A minibinder against the Amino-acid N-acetyltransferase protein, one variant at a time

Our target is the Amino-acid N-acetyltransferase protein from Halorhabdus, and the sequence here may be one domain of it.

Target sequence: MPVTIREATGEDVPSLEILRRQAIEDACSDVYDRERFADLVASPDDRLPSAIESDAATVLLAETTITPVSFAIVEDGTIEALYTSPEYQHEGHASALLEDVERLATDRGWSRLEAVAPSVAVGFFEAQGFTPRESARWHGLPGTALRKAIEA

Starting binder sequence: MDERIRRLYNYIVRKFFKAVRDFNRGEITDEEFDKVLRVFFRDFDYLYELLENYDGSPFSPYPSFIPLLKELIELYLKRRNQ

This is the structural model for those sequences.
């Protein structure tokens, strides 16, 4: 099934909100404390609607003809979110999004990309050329801060 | 009814019927349709959870249709995997 990448609009919010919840539940439900994880999943505090409306943030999504499969939120060189549908994992969609994010970073003149990832995602970012820097908090949970230098 | 829940319901239902239509026209493959149906099963599961906490009319169509759609998806996918 062909997958295309585009910028999200307000019409995408319902689909991306569900995708985020499904991705977090699938990837993290057994890794973190259940009560704190439940708060994260149930939280209405997703930055998604505000990021779509912001001139400072860019929301990219990858989609089939039927449904979105992955999305990213990027602001000022920071990847604020990167999620992939559980049914579409390991098909390279997150990697393809990161390639587009890197092109965006070059176009915007950002010297680097930064992210904070939960433990389950650190290996993915390392494979994409990110370097772990220090311990950090991912939505109040243990995580890792990572960075990748961008050729300007 | 919460506007967020209404937006989710409308989105999921529209995309589900689009997928069924596209499949019936041969525009998506069996494998693609199976993946999309598993996505919709999770979507309906989440939507039902939200609606169970809804203090709405017992005649609301949302709760009565969602379990049926989930069951139909399960039956279809089981037959496909035999």
């Amino acid at each position: 099934m062909p997958v295309t990448i585009r910028e999200a609009t307000g019409e995408d919010v319902p689909s991306l909100e569900i995708l985020r919840r499904q991705a977090i539940e699938d990837a993290c439900s057994d890794v973190y404390d259940r009560e704190r994880f439940a708060d994260l999943v149930a939280s209405p505090d997703d930055r998604l609607p505000s990021a779509i409306e912001s001139d400072a943030a860019t929301v990219l999504l990858a989609e089939t003809t039927i449904t979105p499969v992955s999305f990213a939120i990027v602001e000022d060189g920071t990847i604020e979110a990167l999620y992939t549908s559980p049914e579409y994992q390991h098909e390279g969609h997150a990697s393809a999004l990161l390639e587009d994010v890197e092109r965006l970073a070059t176009d915007r003149g950002w010297s680097r990309l930064e992210a904070v990832a939960p433990s389950v995602a650190v290996g993915f970012f390392e494979a994409q050329g990110f370097t772990p820097r220090e311990s950090a908090r991912w939505h109040g949970l243990p995580g890792t801060a990572l960075r990748k230098a961008i050729e300007a | 009814m919460d506007e967020r829940i209404r937006r989710l319901y409308n989105y999921i239902v529209r995309k589900f019927f689009k997928a069924v239509r596209d499949f019936n026209r041969g525009e998506i493959t069996d494998e693609e349709f199976d993946k999309v149906l598993r996505v919709f099963f999770r979507d309906f599961d989440y939507l039902y959870e939200l609606l169970e906490n809804y203090d709405g009319s017992p005649f609301s169509p949302y709760p009565s249709f969602i379990p049926l759609l989930k069951e139909l998806i399960e039956l279809y996918l089981k037959r496909r995997n035999q």

The structures and binding effects in this talk are all computed predictions; none has been measured.

The first variant carries p.Arg38Tyr and p.Arg42Phe, both on the binder's second helix. Arg38 packs against target Glu87 and forms a salt bridge with it. Arg42 bridges to the same glutamate and also touches target Gln22 and Pro86.

In the presence of p.Arg38Tyr and p.Arg42Phe, predicted binding to the target appears greatly diminished. The model can't place this variant reliably, so there are no new contacts to read. A likely reason is charge: two positive side chains facing Glu87 become neutral rings. The starting design remains the current lead.

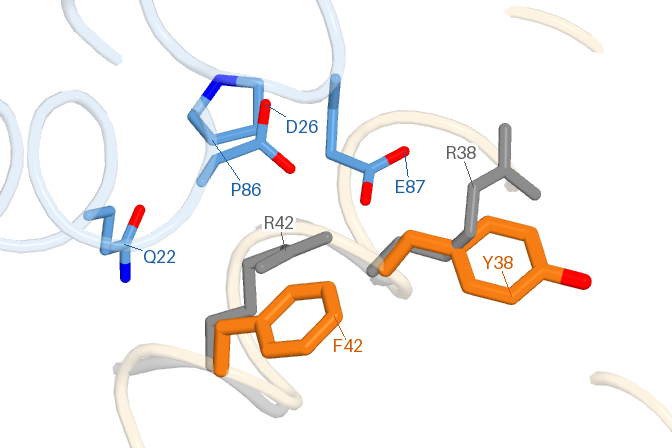
Close-up of p.Arg42Phe and p.Arg38Tyr, laid onto the earlier design's pose, with target Gln22, Asp26, Pro86 and Glu87; old side chains are gray, new ones orange and target residues blue. Only one of the repeated predictions is pictured each time, with dashes for its possible hydrogen bonds; the description keeps to bonds found in a majority of the models.

Next come p.Val39Ala and p.Arg42Lys, again on helix 2. Val39 rests on target Glu87, and Arg42 has the contacts we just met.

p.Val39Ala with p.Arg42Lys: a much worse binder, by prediction. Once more the placement can't be trusted. Lysine keeps the positive charge, so charge alone doesn't explain this; alanine's smaller side chain may contribute, but the pair can't be separated. The lead stands.

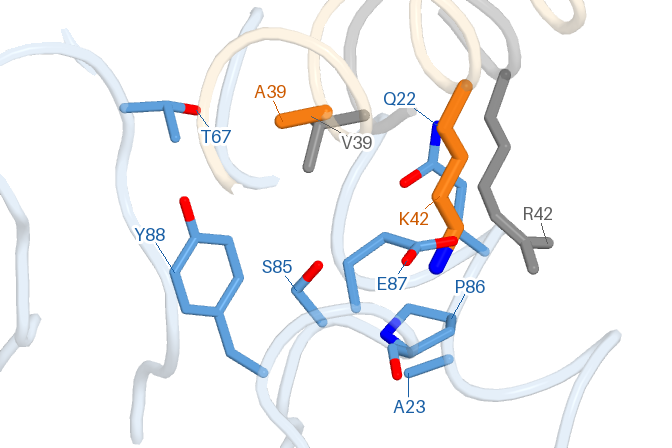
Close-up of p.Arg42Lys and p.Val39Ala, laid onto the earlier design's pose, with target Gln22, Ala23, Thr67, Ser85, Pro86, Glu87 and Tyr88.

The third variant combines p.Arg7Ile, p.Arg42Ser and p.Asp43Asn. Arg7, on helix 1, packs against target Pro14. Arg42 holds Glu87, and its neighbor Asp43 touches target Ile18 and hydrogen-bonds to Gln22.

The binder bearing p.Arg7Ile, p.Arg42Ser and p.Asp43Asn is predicted to fall far short of the current lead. No dependable pose emerges. Serine is short and uncharged, so it can't replace arginine's salt bridge to Glu87, which probably hurts. We keep the same lead.

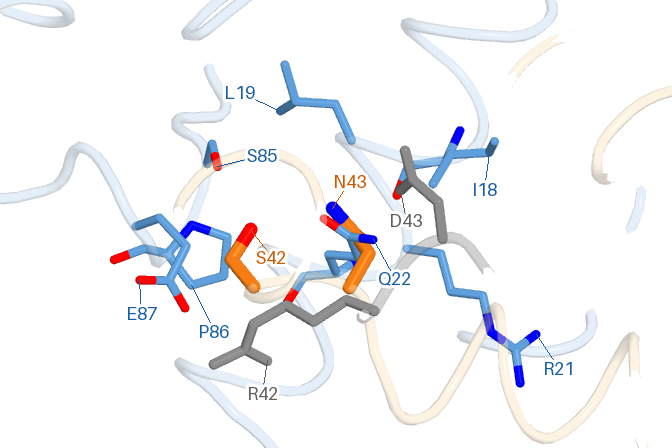
Close-up of p.Asp43Asn and p.Arg42Ser, laid onto the earlier design's pose, with target Ile18, Leu19, Arg21, Gln22, Ser85, Pro86 and Glu87.

Now p.Leu8Tyr, p.Tyr11Gln and p.Lys35Tyr. On helix 1, Leu8 packs on target Pro14 and Ile18, while Tyr11 packs on Pro14 and Ser15. On helix 2, Lys35 lies against Tyr88 and makes a salt bridge with Glu91.

p.Leu8Tyr, p.Tyr11Gln and p.Lys35Tyr — predicted call: much worse. The modelled position is again unreliable. Tyrosine at 35 has no positive charge to offer Glu91, one plausible cost among three mutations. The lead is unchanged.

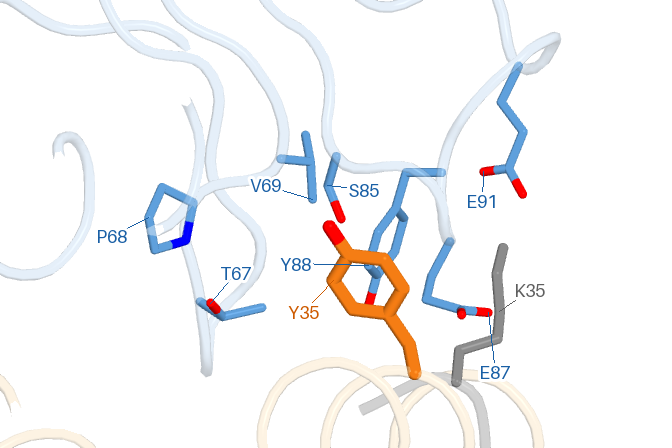
Close-up of p.Lys35Tyr, laid onto the earlier design's pose, with target Thr67, Pro68, Val69, Ser85, Glu87, Tyr88 and Glu91.

The next set is p.Lys18Ala, p.Ile28Val and p.Arg38Tyr. Lys18, on helix 1, hydrogen-bonds to the backbone of target Thr65 and packs on Ile66. Ile28, in the loop between the helices, packs on target Met1. Arg38 pairs with Glu87.

Together, p.Lys18Ala, p.Ile28Val and p.Arg38Tyr in the binder are expected to lower affinity for the target substantially. We get no trustworthy pose. Alanine can't make lysine's side-chain hydrogen bond, and tyrosine can't make arginine's salt bridge; either loss could matter. The lead holds.

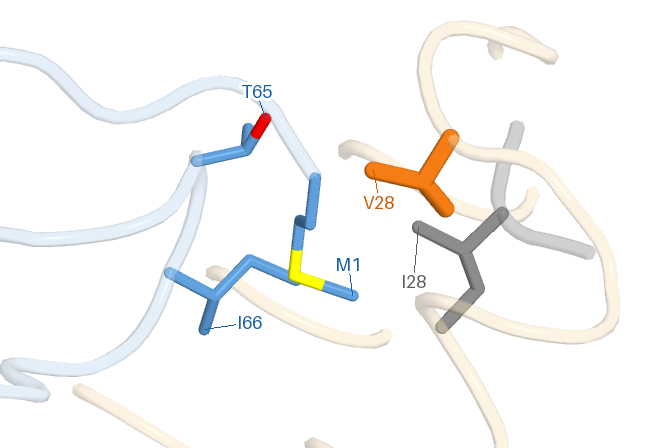
Close-up of p.Ile28Val, with target Met1, Thr65 and Ile66.

Here is p.Ile28Leu with p.Arg42Lys. As before, Ile28 touches target Met1, and Arg42 touches Gln22 and Pro86 while bridging to Glu87.

Bound by the p.Ile28Leu, p.Arg42Lys variant, the target is predicted to associate less readily than with the current lead. This time the pose is readable. Leu28 still meets Met1, and Lys42 keeps Gln22 and the Glu87 salt bridge but loses Pro86. That lost packing may explain part of the drop. The lead stays put.

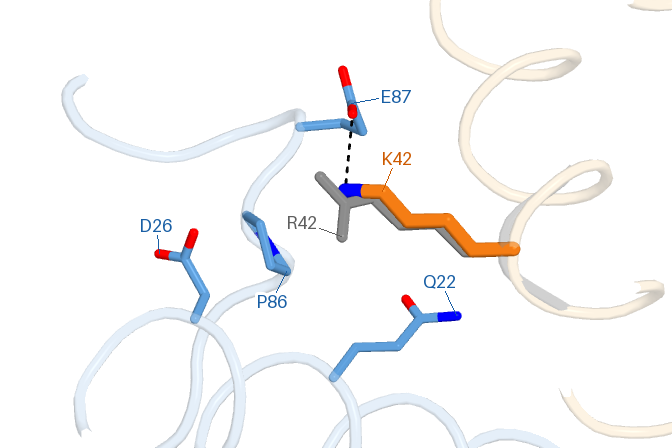
Close-up of p.Arg42Lys, with target Gln22, Asp26, Pro86 and Glu87.

Consider p.Ala19Ile, p.Glu32Tyr and p.Phe40Arg. Ala19 on helix 1 and Phe40 on helix 2 both pack on target Ile66. Glu32, near the start of helix 2, packs on target Met1 and hydrogen-bonds to its backbone.

In the presence of p.Ala19Ile, p.Glu32Tyr and p.Phe40Arg, predicted binding appears greatly diminished. The placement is too uncertain to interpret. Arginine puts a charge where a greasy ring met Ile66, a likely mismatch. We carry nothing forward.

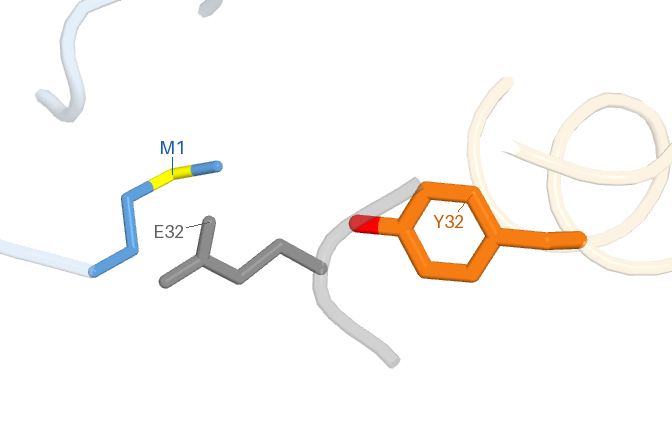
Close-up of p.Glu32Tyr, laid onto the earlier design's pose, with target Met1.

The next variant has p.Glu32Asp and p.Lys35Arg. Glu32 has its Met1 contacts, and Lys35 has Tyr88 and the salt bridge to Glu91.

p.Glu32Asp with p.Lys35Arg: a better binder, by prediction. Asp32 keeps both Met1 contacts. Arg35 keeps Tyr88 and Glu91, and adds packing on Glu87 and a hydrogen bond to that residue's backbone. Phe40 also gains Thr67. Arginine's larger charged group probably helps, though the two mutations aren't separated. Both go forward in a new current lead.

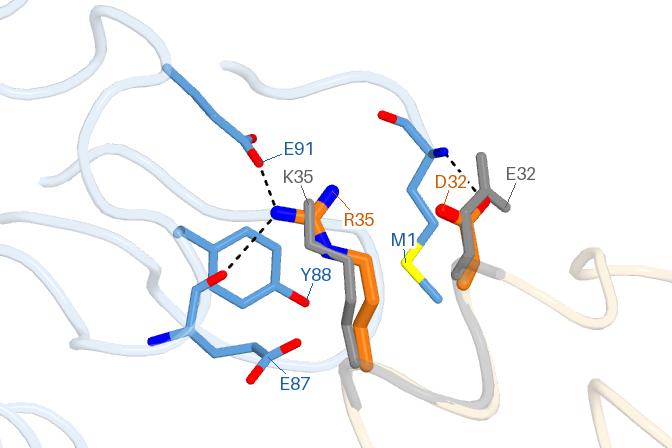
Close-up of p.Lys35Arg and p.Glu32Asp, with target Met1, Glu87, Tyr88 and Glu91.

On that lead we place p.Arg4Phe, p.Lys15Ala and p.Val36Leu. Arg4, on helix 1, makes a salt bridge with target Glu17. Lys15, on the same helix, only grazes Ile66. Val36, on helix 2, packs on Ile66.

The binder bearing p.Arg4Phe, p.Lys15Ala and p.Val36Leu is predicted to outperform the current lead. Phe4 gives up the salt bridge but packs on Glu17 and Pro44. Leu36 reaches target Met1 as well as Ile66, and Ala15 remains marginal. Elsewhere, the binder's own Met1 gains Pro44, Ile28 gains Ile66, and Arg7 gains a hydrogen bond to the backbone of Gly10. Some contacts go: Tyr11 with Pro14, Arg35 with the Glu87 backbone, and the Asp43 hydrogen bond to Gln22. Added hydrophobic contact is the likely benefit, shared among the three. All three join the lead.

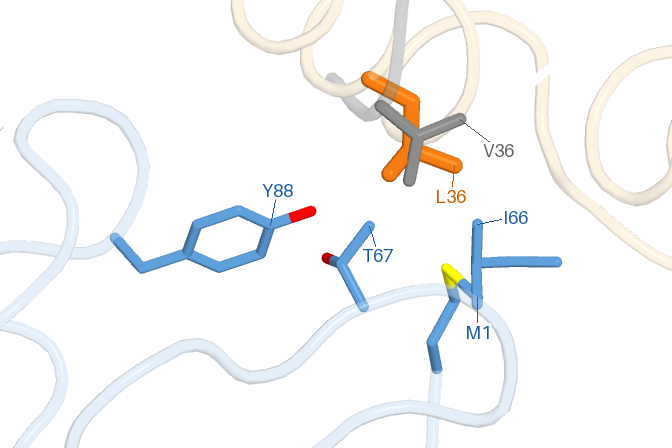
Close-up of p.Val36Leu, with target Met1, Ile66, Thr67 and Tyr88.

Now p.Tyr11Leu, p.Arg35Val and p.Val39Lys. In this lead, Tyr11 packs on target Ser15, Arg35 packs on Glu87 and Tyr88 and bridges to Glu91, and Val39 packs on Glu87.

p.Tyr11Leu, p.Arg35Val and p.Val39Lys — predicted call: worse. Leu11 shifts to Pro14. Lys39 touches Thr67, Glu87 and Tyr88, so it actually gains neighbors. Val35 still packs but, being uncharged, loses the Glu91 salt bridge, the likeliest cost. The lead remains.

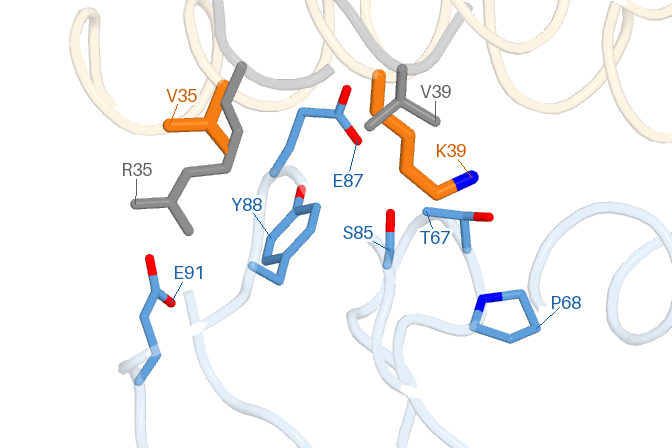
Close-up of p.Val39Lys and p.Arg35Val, with target Thr67, Pro68, Ser85, Glu87, Tyr88 and Glu91.

Next, p.Ala19Arg, p.Leu36His and p.Asp43Glu. Ala19 sits on Ile66, Leu36 covers Met1 and Ile66, and Asp43 lies against Ile18.

p.Ala19Arg, p.Leu36His and p.Asp43Glu in the binder are expected to lower affinity for the target markedly. Arg19 keeps Ile66 and hydrogen-bonds to Thr67; Glu43 keeps Ile18. His36 also hydrogen-bonds to Thr67 but drops Met1 and Ile66. Asp32 loses its hydrogen bond to the Met1 backbone too. Polar histidine is probably a poor substitute for leucine here. We stay with the lead.

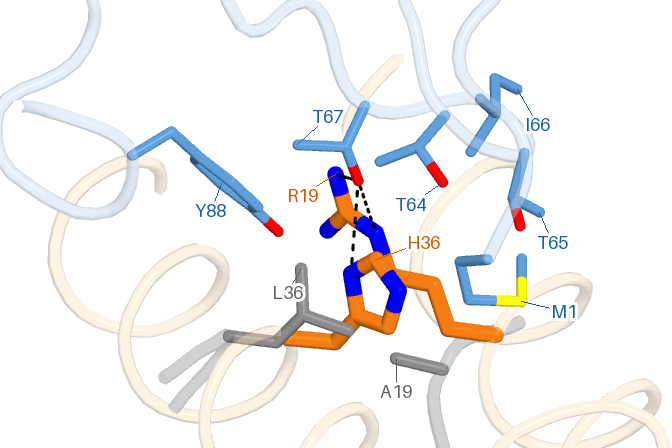
Close-up of p.Leu36His and p.Ala19Arg, with target Met1, Thr64, Thr65, Ile66, Thr67 and Tyr88.

This one has p.Ile28Tyr, p.Asp32Glu and p.Tyr46Leu. Ile28 packs on Met1 and Ile66, Asp32 holds Met1, and Tyr46, farther along helix 2, packs on Ile18 and Arg21.

Bound by the p.Ile28Tyr, p.Asp32Glu, p.Tyr46Leu variant, the target is predicted to associate far less readily than with the current lead. Yet all three new residues keep their predecessors' contacts. Nearby, Glu49 loses its salt bridge with Arg21, which may contribute, but the contacts don't fully explain so large a drop. The lead is retained.

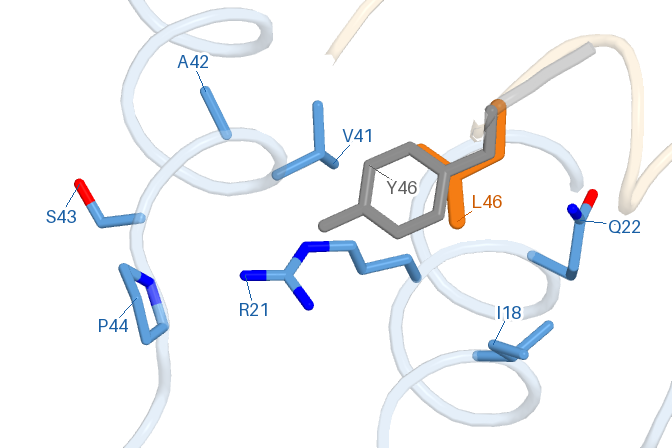
Close-up of p.Tyr46Leu, with target Ile18, Arg21, Gln22, Val41, Ala42, Ser43 and Pro44.

Take p.Asp32Met and p.Asp43Val. Asp32 packs on target Met1 and hydrogen-bonds to its backbone; Asp43 packs on Ile18.

In the presence of p.Asp32Met and p.Asp43Val, predicted binding appears greatly diminished. The binder takes up a different pose, and neither new residue holds a lasting contact with the target. Methionine lacks aspartate's charged, hydrogen-bonding group, a plausible part of the problem. The lead survives.

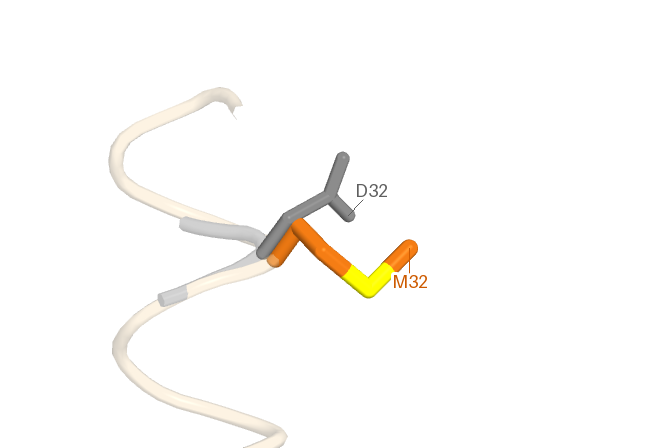
Close-up of p.Asp32Met, with the old binder laid onto the new pose; no target residue is close enough to be drawn.

Then p.Met1Leu, p.Val39Ala and p.Tyr46Asn. The binder's Met1 packs on Pro44, Val39 on Glu87, and Tyr46 on Ile18 and Arg21.

p.Met1Leu, p.Val39Ala and p.Tyr46Asn: a much worse binder, by prediction. No pose is secure enough to read. Asparagine is smaller than tyrosine and has no ring, so it probably covers Ile18 and Arg21 less well. The lead is untouched.

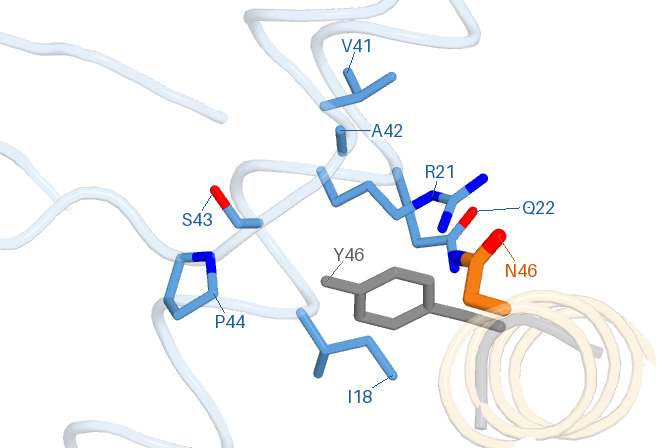
Close-up of p.Tyr46Asn, laid onto the earlier design's pose, with target Ile18, Arg21, Gln22, Val41, Ala42, Ser43 and Pro44.

Now p.Phe4Glu, p.Asp22Ser and p.Leu50Tyr. Phe4 packs on Glu17 and Pro44. Asp22, on helix 1, skims Thr65 and Ile66, and Leu50, on helix 2, skims Ala42.

The binder bearing p.Phe4Glu, p.Asp22Ser and p.Leu50Tyr is predicted to fall far behind the current lead. Glu4 and Tyr50 hold no lasting target contact, and Ser22 only brushes Ile66. Arg7 also loses its hydrogen bond to Gly10. Glutamate at 4 brings negative charge toward Glu17, so repulsion is a reasonable suspect. The lead stays.

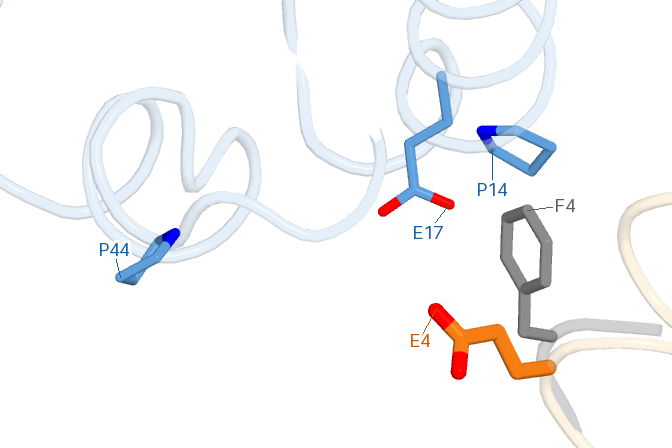
Close-up of p.Phe4Glu, with target Pro14, Glu17 and Pro44.

Finally, p.Arg7Lys and p.Pro63Leu. Arg7 hydrogen-bonds to the backbone of Gly10 and packs on Pro14. Pro63, on helix 3, has no lasting contact with the target.

p.Arg7Lys and p.Pro63Leu — predicted call: no real difference. Lys7 keeps Pro14 but loses the Gly10 hydrogen bond, while Leu63 remains clear of the target. Lysine preserves the positive charge, which may be why the swap is tolerated. The lead isn't replaced.

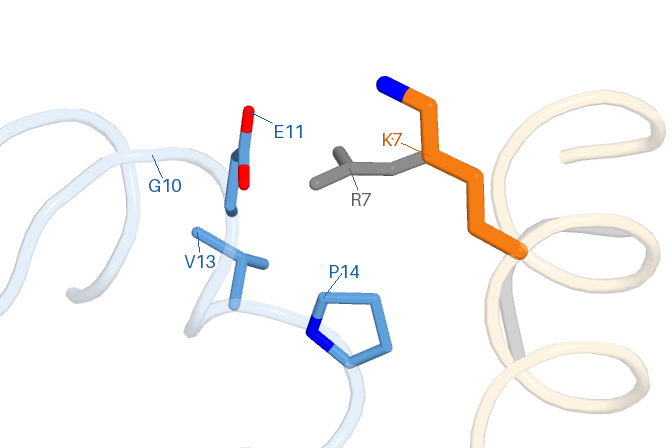
Close-up of p.Arg7Lys, with target Gly10, Glu11, Val13 and Pro14.

So the best design overall is the lead carrying p.Arg4Phe, p.Lys15Ala, p.Glu32Asp, p.Lys35Arg and p.Val36Leu, predicted to bind far better than the starting design.

Final binder sequence: MDEFIRRLYNYIVRAFFKAVRDFNRGEITDEDFDRLLRVFFRDFDYLYELLENYDGSPFSPYPSFIPLLKELIELYLKRRNQ

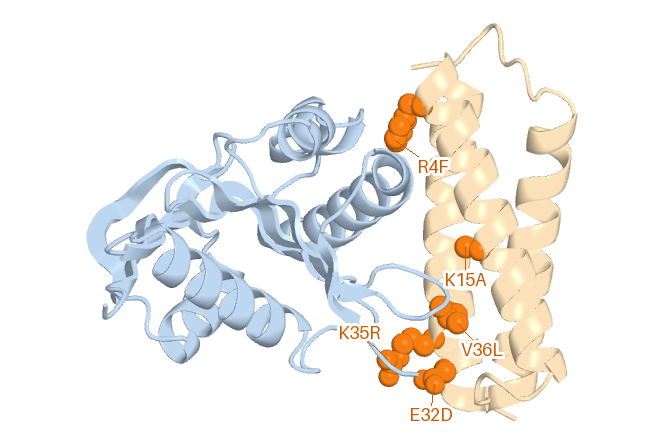
The whole final complex, with the target in pale blue, the binder in pale orange, and the side chains that differ from the start as orange spheres.

What does this target want from a binder? The predictions favor positive charge on helix 2 facing the target's acidic Glu87 and Glu91: arginine at 35, 38 and 42. Every variant that removes one of these charges is predicted to be worse, though always alongside other mutations. Lysine at 42 keeps the salt bridge in one readable pose, yet both sets containing it fall behind.

Around target Met1 and Ile66, they favor hydrophobic side chains: isoleucine at 28, leucine at 36 and phenylalanine at 40, with small alanine at 19. Position 32 suits an acid that hydrogen-bonds to the Met1 backbone; aspartate is in the best design, while tyrosine and methionine appear only in losing sets.

On helix 1, phenylalanine at 4 suits Glu17 and Pro44, leucine at 8 covers Pro14 and Ile18, and position 7 seems to accept arginine or lysine. Tyrosine at 46 covers Ile18 and Arg21, and Glu49 pairs with Arg21, though no variant tests Glu49 directly.

What to avoid, on these predictions, is an acid at 4, neutral side chains in place of the arginines facing Glu87 and Glu91, and polar or charged replacements for Leu36 or Phe40. Since the losing mutations came in groups, treat each as a lead to test singly, not a settled rule.